# Side-chain changes in a nanobody against an NTF2 family protein

Target, a nuclear transport factor 2 family protein from Actinomycetes (possibly a single domain): MNTSYAPYEPALLPDAVTRYLQRSGENPDREAVASAFATDAVVEDAGSTYTGVSEIRDWIAGSSAEYTYTTTHIGQQQIGDAEWIVVGHLEGDFPGGTVDLRFHFTLEGDRIRSLVIAP

Starting nanobody: QVQLVESGGGLVQAGGSLRLSCAASGRISNIKAMGWFRQAPGKERDIVAAISWRSGSTYYADSVKGRFTISRDNAKNTVYLQMNSLKPEDTAVYYCNAKVPIYGMSLRVDSWGQGTQVTVSS

Co-folded model of the target and the binder:
């Protein structure tokens, strides 16, 4: 499949998306990240699903303190009225050393309803 | 970080039984599966048994089916391996393993214990 992404331009992204992207990562601001999600939101990450505020807070608390890495956001695409993909390039001491991840957001109002993180 | 501590290894005669325990501590809320691997001298580390944390589904290597039973105690965050009808070829260092998703990276990693020796004499 041929996927075309615009350059990363956070001013063009919904506020909830930029709150996640800017406050997540290696040392997350847990409250800021959690505040981006709707109370009944669903997150899919690493083959696991986290539903609702309590499970999502547990997910955020599962930090990657074992690894040192950087994230560079390298692309974005609006694929529906409330649906966005942002591509992050991760580089660090985790297995594989580098990876490009797709962050697939679906919004409900000013909050994230769904987030899927996958290569 | 998840920390895994094995116990219950030792010396036993062929035909005997041992029960291994592995207690998990640390950031355990996201553990998805736990299991046991073993490494005999000069061999690679091989899976023995595994249990899915949420569903309780189990897996066993063919060489141990019918003789070994994996179980869990969620209240103690502990997994057990009951080893019956032990044979000399079961001699190995047994390692506890946990599969843990890493927040925000689309990555699962293995966490390992230090291992416990099981020696089965004929």
């Amino acid at each position: 499949m041929n996927t075309s992404y615009a350059p990363y331009e956070p001013a063009l992204l919904p506020d909830a998306v930029t709150r996640y992207l800017q406050r997540s990562g290696e040392n997350p601001d847990r409250e800021a990240v959690a505040s981006a999600f709707a109370t009944d939101a669903v997150v899919e990450d690493a083959g696991s699903t986290y539903t609702g505020v309590s499970e999502i807070r547990d997910w955020i608390a599962g930090s990657s303190a074992e690894y040192t890495y950087t994230t560079t956001h390298i692309g974005q695409q609006q694929i529906g009225d409330a649906e966005w993909i942002v591509v992050g390039h991760l580089e660090g001491d985790f297995p594989g050393g580098t990876v490009d991840l797709r962050f697939h957001f679906t919004l409900e109002g000013d909050r994230i309803r769904s987030l899927v993180i996958a290569p | 970080q998840v920390q895994l501590v094995e116990s219950g290894g030792g010396l036993v005669q062929a035909g005997g039984s041992l029960r291994l325990s592995c207690a998990a501590s640390g950031r355990i809320s996201n553990i998805k599966a736990m299991g046991w691997f073993r490494q005999a001298p000069g061999k690679e580390r091989d899976i023995v048994a595994a249990i899915s944390w949420r569903s309780g589904s189990t897996y066993y290597a063919d060489s141990v089916k019918g003789r070994f039973t994996i179980s869990r105690d969620n209240a103690k965050n502990t997994v057990y391996l009951q080893m019956n009808s032990l044979k000399p070829e079961d001699t190995a260092v047994y390692y506890c393993n946990a599969k843990v998703p890493i927040y925000g990276m689309s990555l699962r990693v293995d966490s390992w214990g230090q291992g416990t020796q099981v020696t089965v004499s004929s």

The site combines helical target residues (W59, I60), strand residues (D45, Y69, L90) and loops (A46, Y67, F94). The binder engages it through CDR3, with additional contacts from CDR1. Numbering is sequential along each chain and follows no antibody scheme.

All structures and shifts in binding are computed, and none has been checked by experiment. Each round changes the incumbent, the best design so far.

## Round 1: S29→T and Y103→R

Introducing S29→T and Y103→R leaves predicted affinity about level. In CDR1, S29 grazes target D58, whereas threonine makes no stable contact. In CDR3, Y103 rests against target P28, W59, I60, G62 and S63. Arginine keeps most of this packing and hydrogen-bonds to the target backbone at G25 and I60, so its long side chain may substitute for the ring. Neither change is kept.

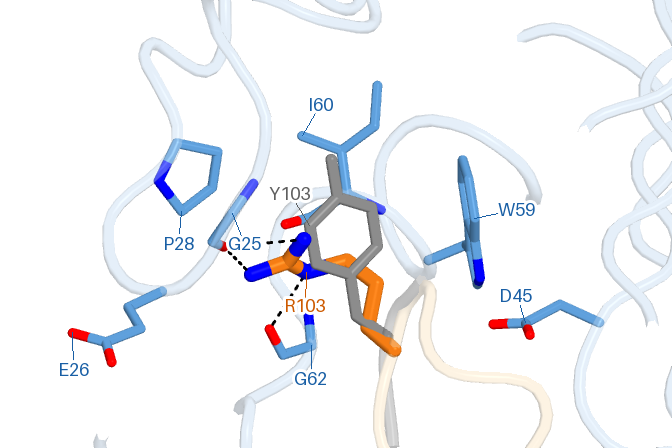
Y103→R near target G25, P28, W59 and I60, with the old side chain gray, the new one orange and target residues blue. In every panel, a dashed line is a polar contact in that particular model; only those that persist from model to model count as bonds in the text.

## Round 2: M105→R and V109→L

The predicted effect of M105→R with V109→L, both in CDR3, is strongly detrimental. M105 sits against target Y69, L90 and F94, and V109 against target Y67. The variant cannot be placed reliably on the target. Burying a charge in methionine's hydrophobic pocket is a plausible cause, though the leucine may contribute.

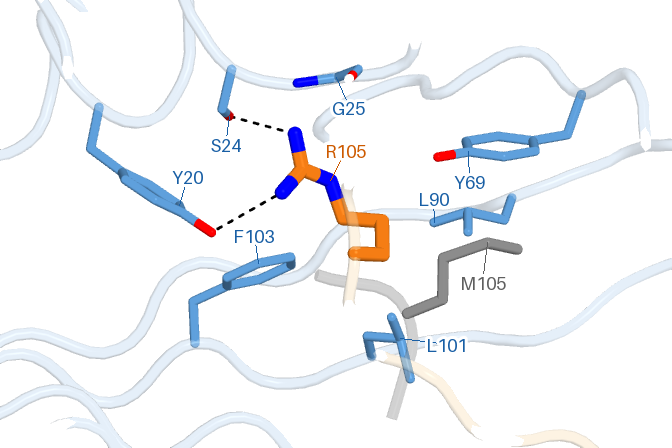
M105→R near target Y69, L90, L101 and F103.

## Round 3: M105→A

Here M105→A sharply lowers predicted binding, and no dependable complex emerges. Alanine adds no charge but is too short to reach as methionine does toward target Y69, L90 and F94. Together with the arginine variant, this suggests that the pocket needs nonpolar bulk.

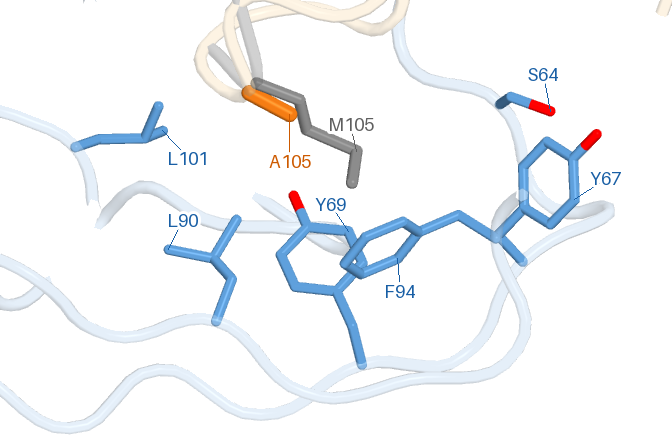
M105→A near target Y69, L90 and F94.

## Round 4: G104→N and L107→V

For predicted binding, the CDR3 pair G104→N and L107→V is highly detrimental. The G104 backbone hydrogen-bonds to target D45, while L107 brushes target A46, Y67, F94 and P95. The variant's binding mode is uncertain. Asparagine may crowd the backbone contact and valine may be too short, but their effects cannot be separated.

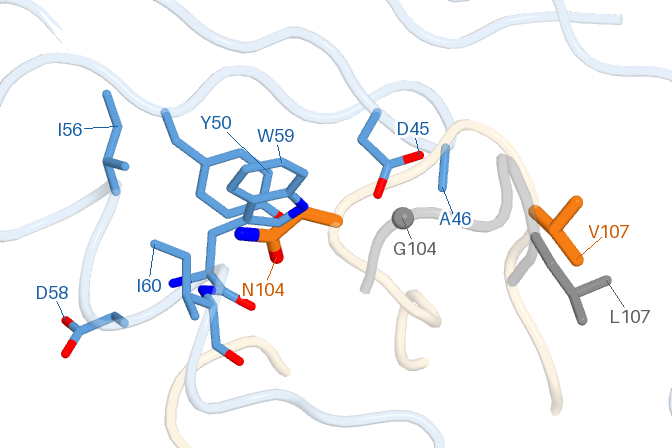
G104→N and L107→V near target D45, A46 and W59, with the variant laid onto the earlier design's pose.

## Round 5: L107→W

Against the incumbent, the L107→W variant loses heavily on predicted affinity. Leucine lies only lightly against target Y67, F94 and their neighbours, yet the much larger indole leaves the binder without a settled position. The space may be tighter than those light contacts imply.

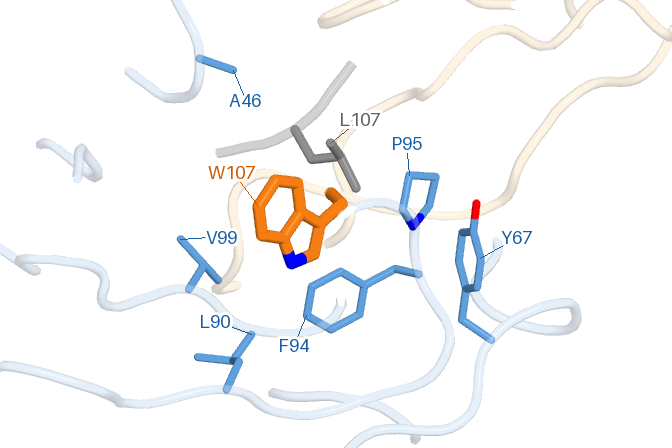
L107→W near target A46, Y67, F94 and P95.

## Round 6: K32→R and P101→F

Computed against the incumbent, K32→R with P101→F is negative for binding. K32 in CDR1 leans on target S48, and P101 in CDR3 skims target A46, S48 and Y50. No reliable complex is obtained. Both replacements add bulk near the same target residues, and losing proline may loosen CDR3, so either could be responsible.

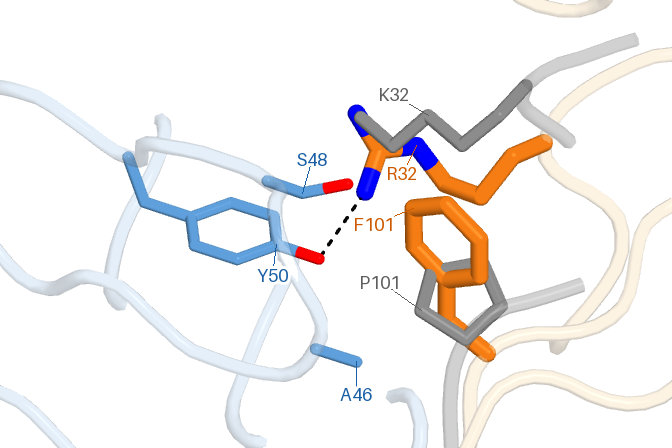
P101→F and K32→R near target A46, S48 and Y50.

## Round 7: L107→A

Introducing L107→A greatly lowers predicted affinity and leaves the docking unresolved. Alanine removes most of the side chain that borders target Y67 and F94. Since tryptophan also loses, the position appears to need a nonpolar group of intermediate size.

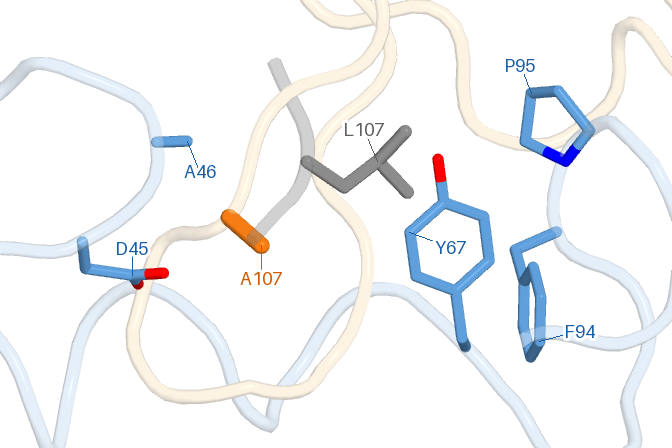
L107→A near target A46, Y67, F94 and P95.

## Round 8: R108→S and V109→F

The predicted effect of R108→S with V109→F is beneficial. In CDR3, R108 hydrogen-bonds to the target backbone at A46 and G47, whereas serine only grazes A46. V109 contacts target Y67, while phenylalanine lies against target S63 and E66.

Elsewhere, binder Q1 gains packing on target E66, and binder R27 on target G62 and S63. Broader coverage of this target loop may outweigh the lost hydrogen bonds, although neither change can be credited alone. Both are carried forward in the new incumbent.

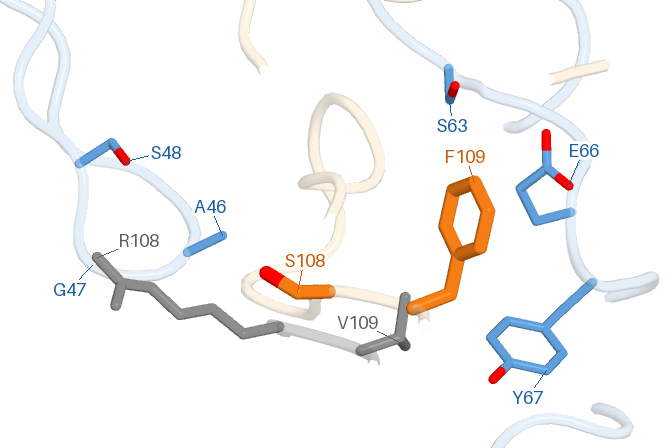
V109→F and R108→S near target A46, G47, S63, E66 and Y67.

## Round 9: P101→K

Here P101→K sharply lowers predicted binding. Proline now makes only glancing contact with target A46, Y50 and S63, yet the lysine variant has no well-defined complex. Such sparse contacts do not explain the loss. Proline's rigid ring may shape CDR3, which would also fit the earlier phenylalanine variant.

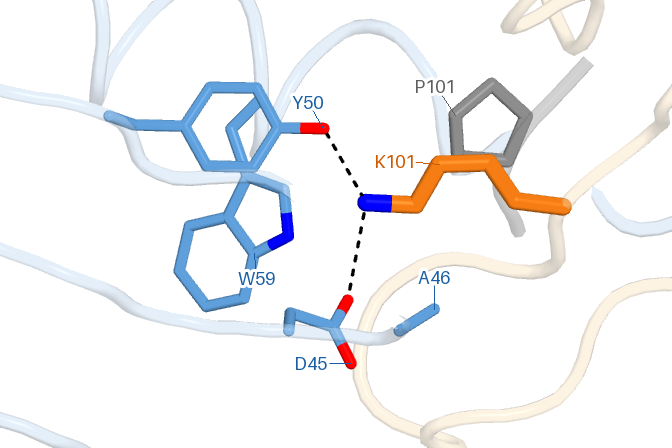
P101→K near target D45, A46, Y50 and W59.

## Round 10: N30→L and G104→K

For predicted binding, N30→L with G104→K is highly detrimental. N30 in CDR1 rests on target Y50, and the G104 backbone still bonds to target D45. The variant cannot be positioned with confidence. Lysine might be expected to suit a nearby aspartate, but there may be no room for it. The leucine's share is unknown.

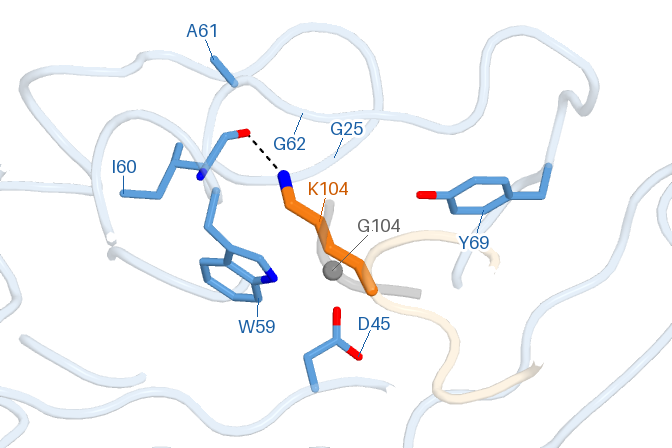
G104→K near target D45, W59, I60 and Y69.

## Round 11: S108→D

Against the incumbent, the S108→D variant loses on predicted affinity. Both side chains merely brush target A46, so the direct contact does not explain the result. Binder K32 gains a hydrogen bond to target S48, and binder F109 gains contact with target Y67, but binder Y103 loses its hydrogen bonds to target S24 and S63. The added charge, possibly repelled by target D45, may shift CDR3.

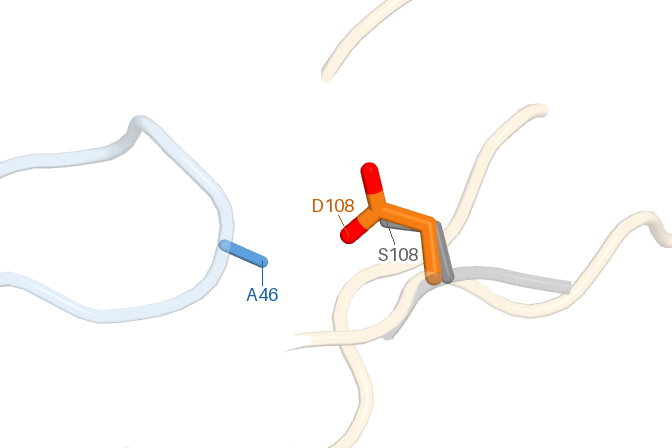
S108→D beside target A46.

## Round 12: K32→V

Computed against the incumbent, K32→V is negative for binding. Lysine now hydrogen-bonds to the backbone of target A46, whereas the short, nonpolar valine only skims target S48. Binder R27 also loses its packing on target G62 and S63, while moving clear of the like-charged target R30. Lysine's reach and amino group probably help hold CDR1 in place.

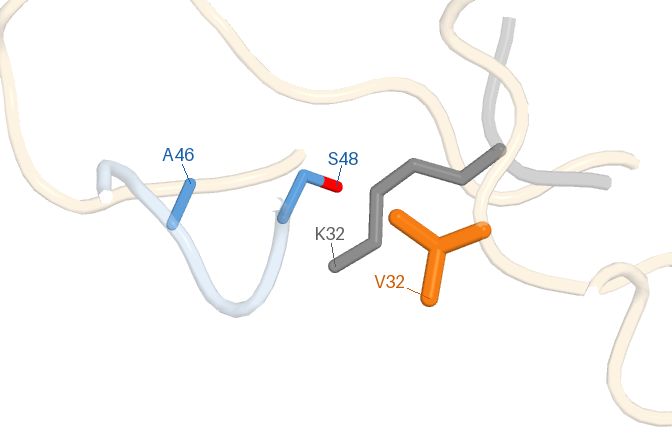
K32→V near target A46 and S48.

## Round 13: Y103→I and S106→A

Introducing Y103→I and S106→A greatly lowers predicted affinity. Y103 lies against target S24, P28, W59, I60 and S64, hydrogen-bonds to S24, and pairs its backbone with that of target S63. S106, also in CDR3, bonds through its backbone to target D45 and contacts target L101 and I117.

No trustworthy complex results. Isoleucine lacks the reach and polar tip shared by tyrosine and arginine, while alanine removes serine's hydroxyl. Either loss could matter.

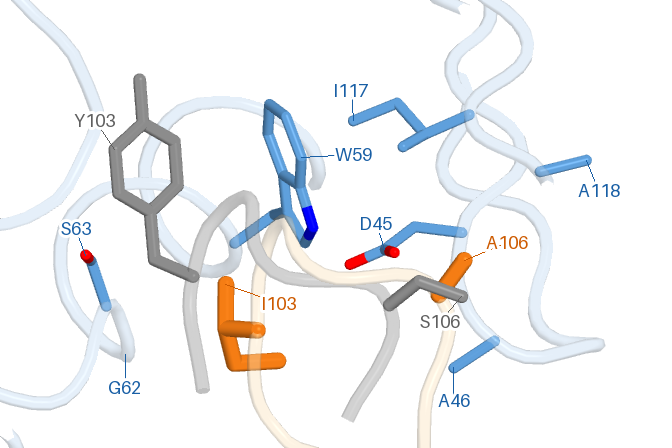
Y103→I and S106→A near target D45, W59, S63 and I117.

## Round 14: G104→S

The predicted effect of G104→S is strongly detrimental, with the binder's placement left in doubt. Even this small side chain appears incompatible with the approach to target D45. Consistent with the asparagine and lysine variants, the position may require glycine's minimal size or unusual backbone freedom.

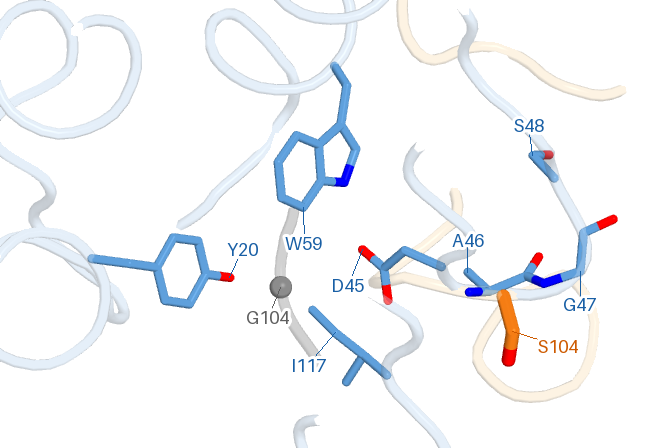
G104→S near target D45, A46 and W59, with the variant laid onto the earlier design's pose.

## Round 15: L107→I

Here L107→I raises predicted binding. Leucine now packs against target Y67 and F94, while isoleucine touches these and target A46 only lightly. Binder R27 gains packing on target R30, and binder Q1 loses contact with target E66.

These contacts do not readily explain the gain. Isoleucine preserves leucine's volume, unlike alanine, valine or tryptophan, and its branching may steady the loop. The variant becomes the incumbent.

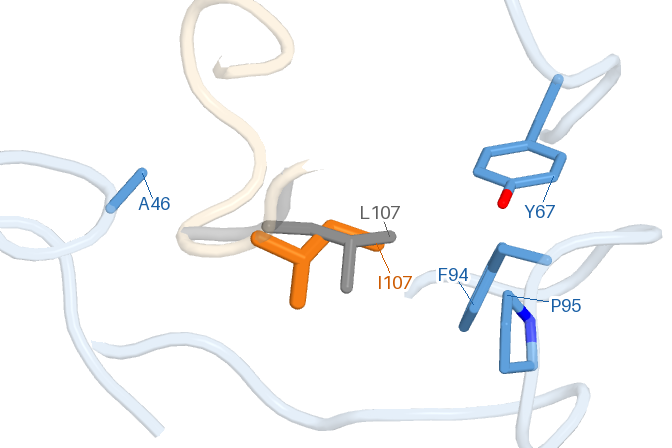
L107→I near target A46, Y67, F94 and P95.

## Round 16: S106→T and F109→N

For predicted binding, S106→T with F109→N is highly detrimental, and the model finds no secure arrangement. Threonine adds a methyl group where S106 fits among target D45, L101 and I117. Asparagine removes the ring that covers target S63 and E66. Crowding and lost packing are both plausible, and neither change is kept.

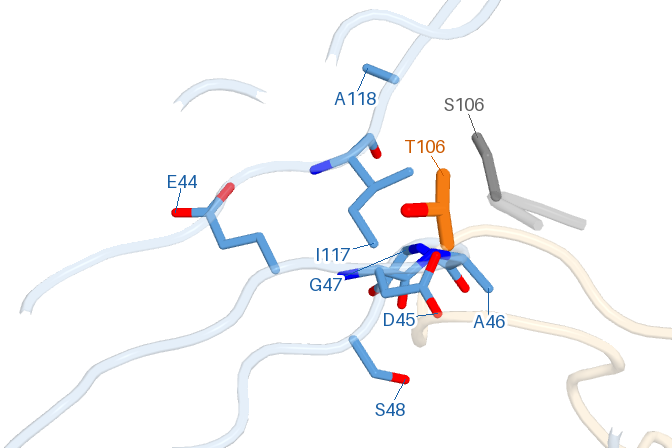
S106→T near target D45, A46 and I117, with the variant laid onto the earlier design's pose.

## The final design

The best design overall carries L107→I, R108→S and V109→F. It is predicted to bind far better than the starting nanobody, and its modelled interface is moderately confident.

Final sequence: QVQLVESGGGLVQAGGSLRLSCAASGRISNIKAMGWFRQAPGKERDIVAAISWRSGSTYYADSVKGRFTISRDNAKNTVYLQMNSLKPEDTAVYYCNAKVPIYGMSISFDSWGQGTQVTVSS

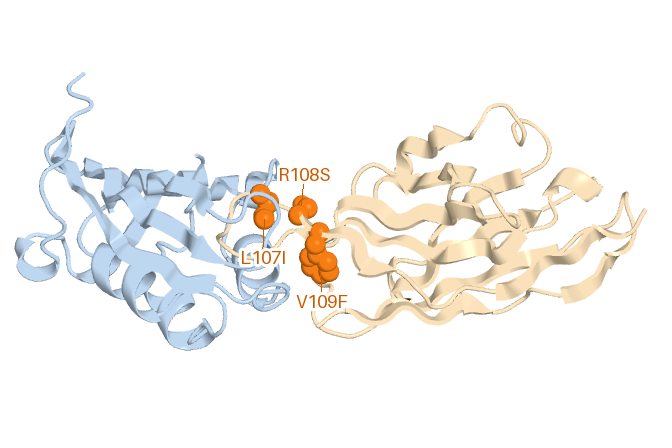
The whole final complex, with the target pale blue, the binder pale orange and side chains that differ from the start shown as orange spheres.

## What the target wants from a binder

The predictions favor a closely fitted CDR3. Binder G104 and S106 present their backbones to target D45, and M105 supplies a long nonpolar side chain for target Y69, L90 and F94. Position 103 appears to suit a long residue with a polar tip beside target W59 and I60, although the evidence there and at 106 comes only from paired changes.

Binder position 107 favors a medium-sized aliphatic residue, with isoleucine the best tried. Serine at 108 and phenylalanine at 109 are favored as a pair, the ring covering target S63 and E66. Binder P101 probably preserves the loop's shape, and K32 adds a hydrogen bond to the target backbone at A46.

The predictions argue against adding a side chain at binder position 104, shortening or charging 105, making 107 much larger or smaller, placing aspartate at 108, and replacing P101 or K32.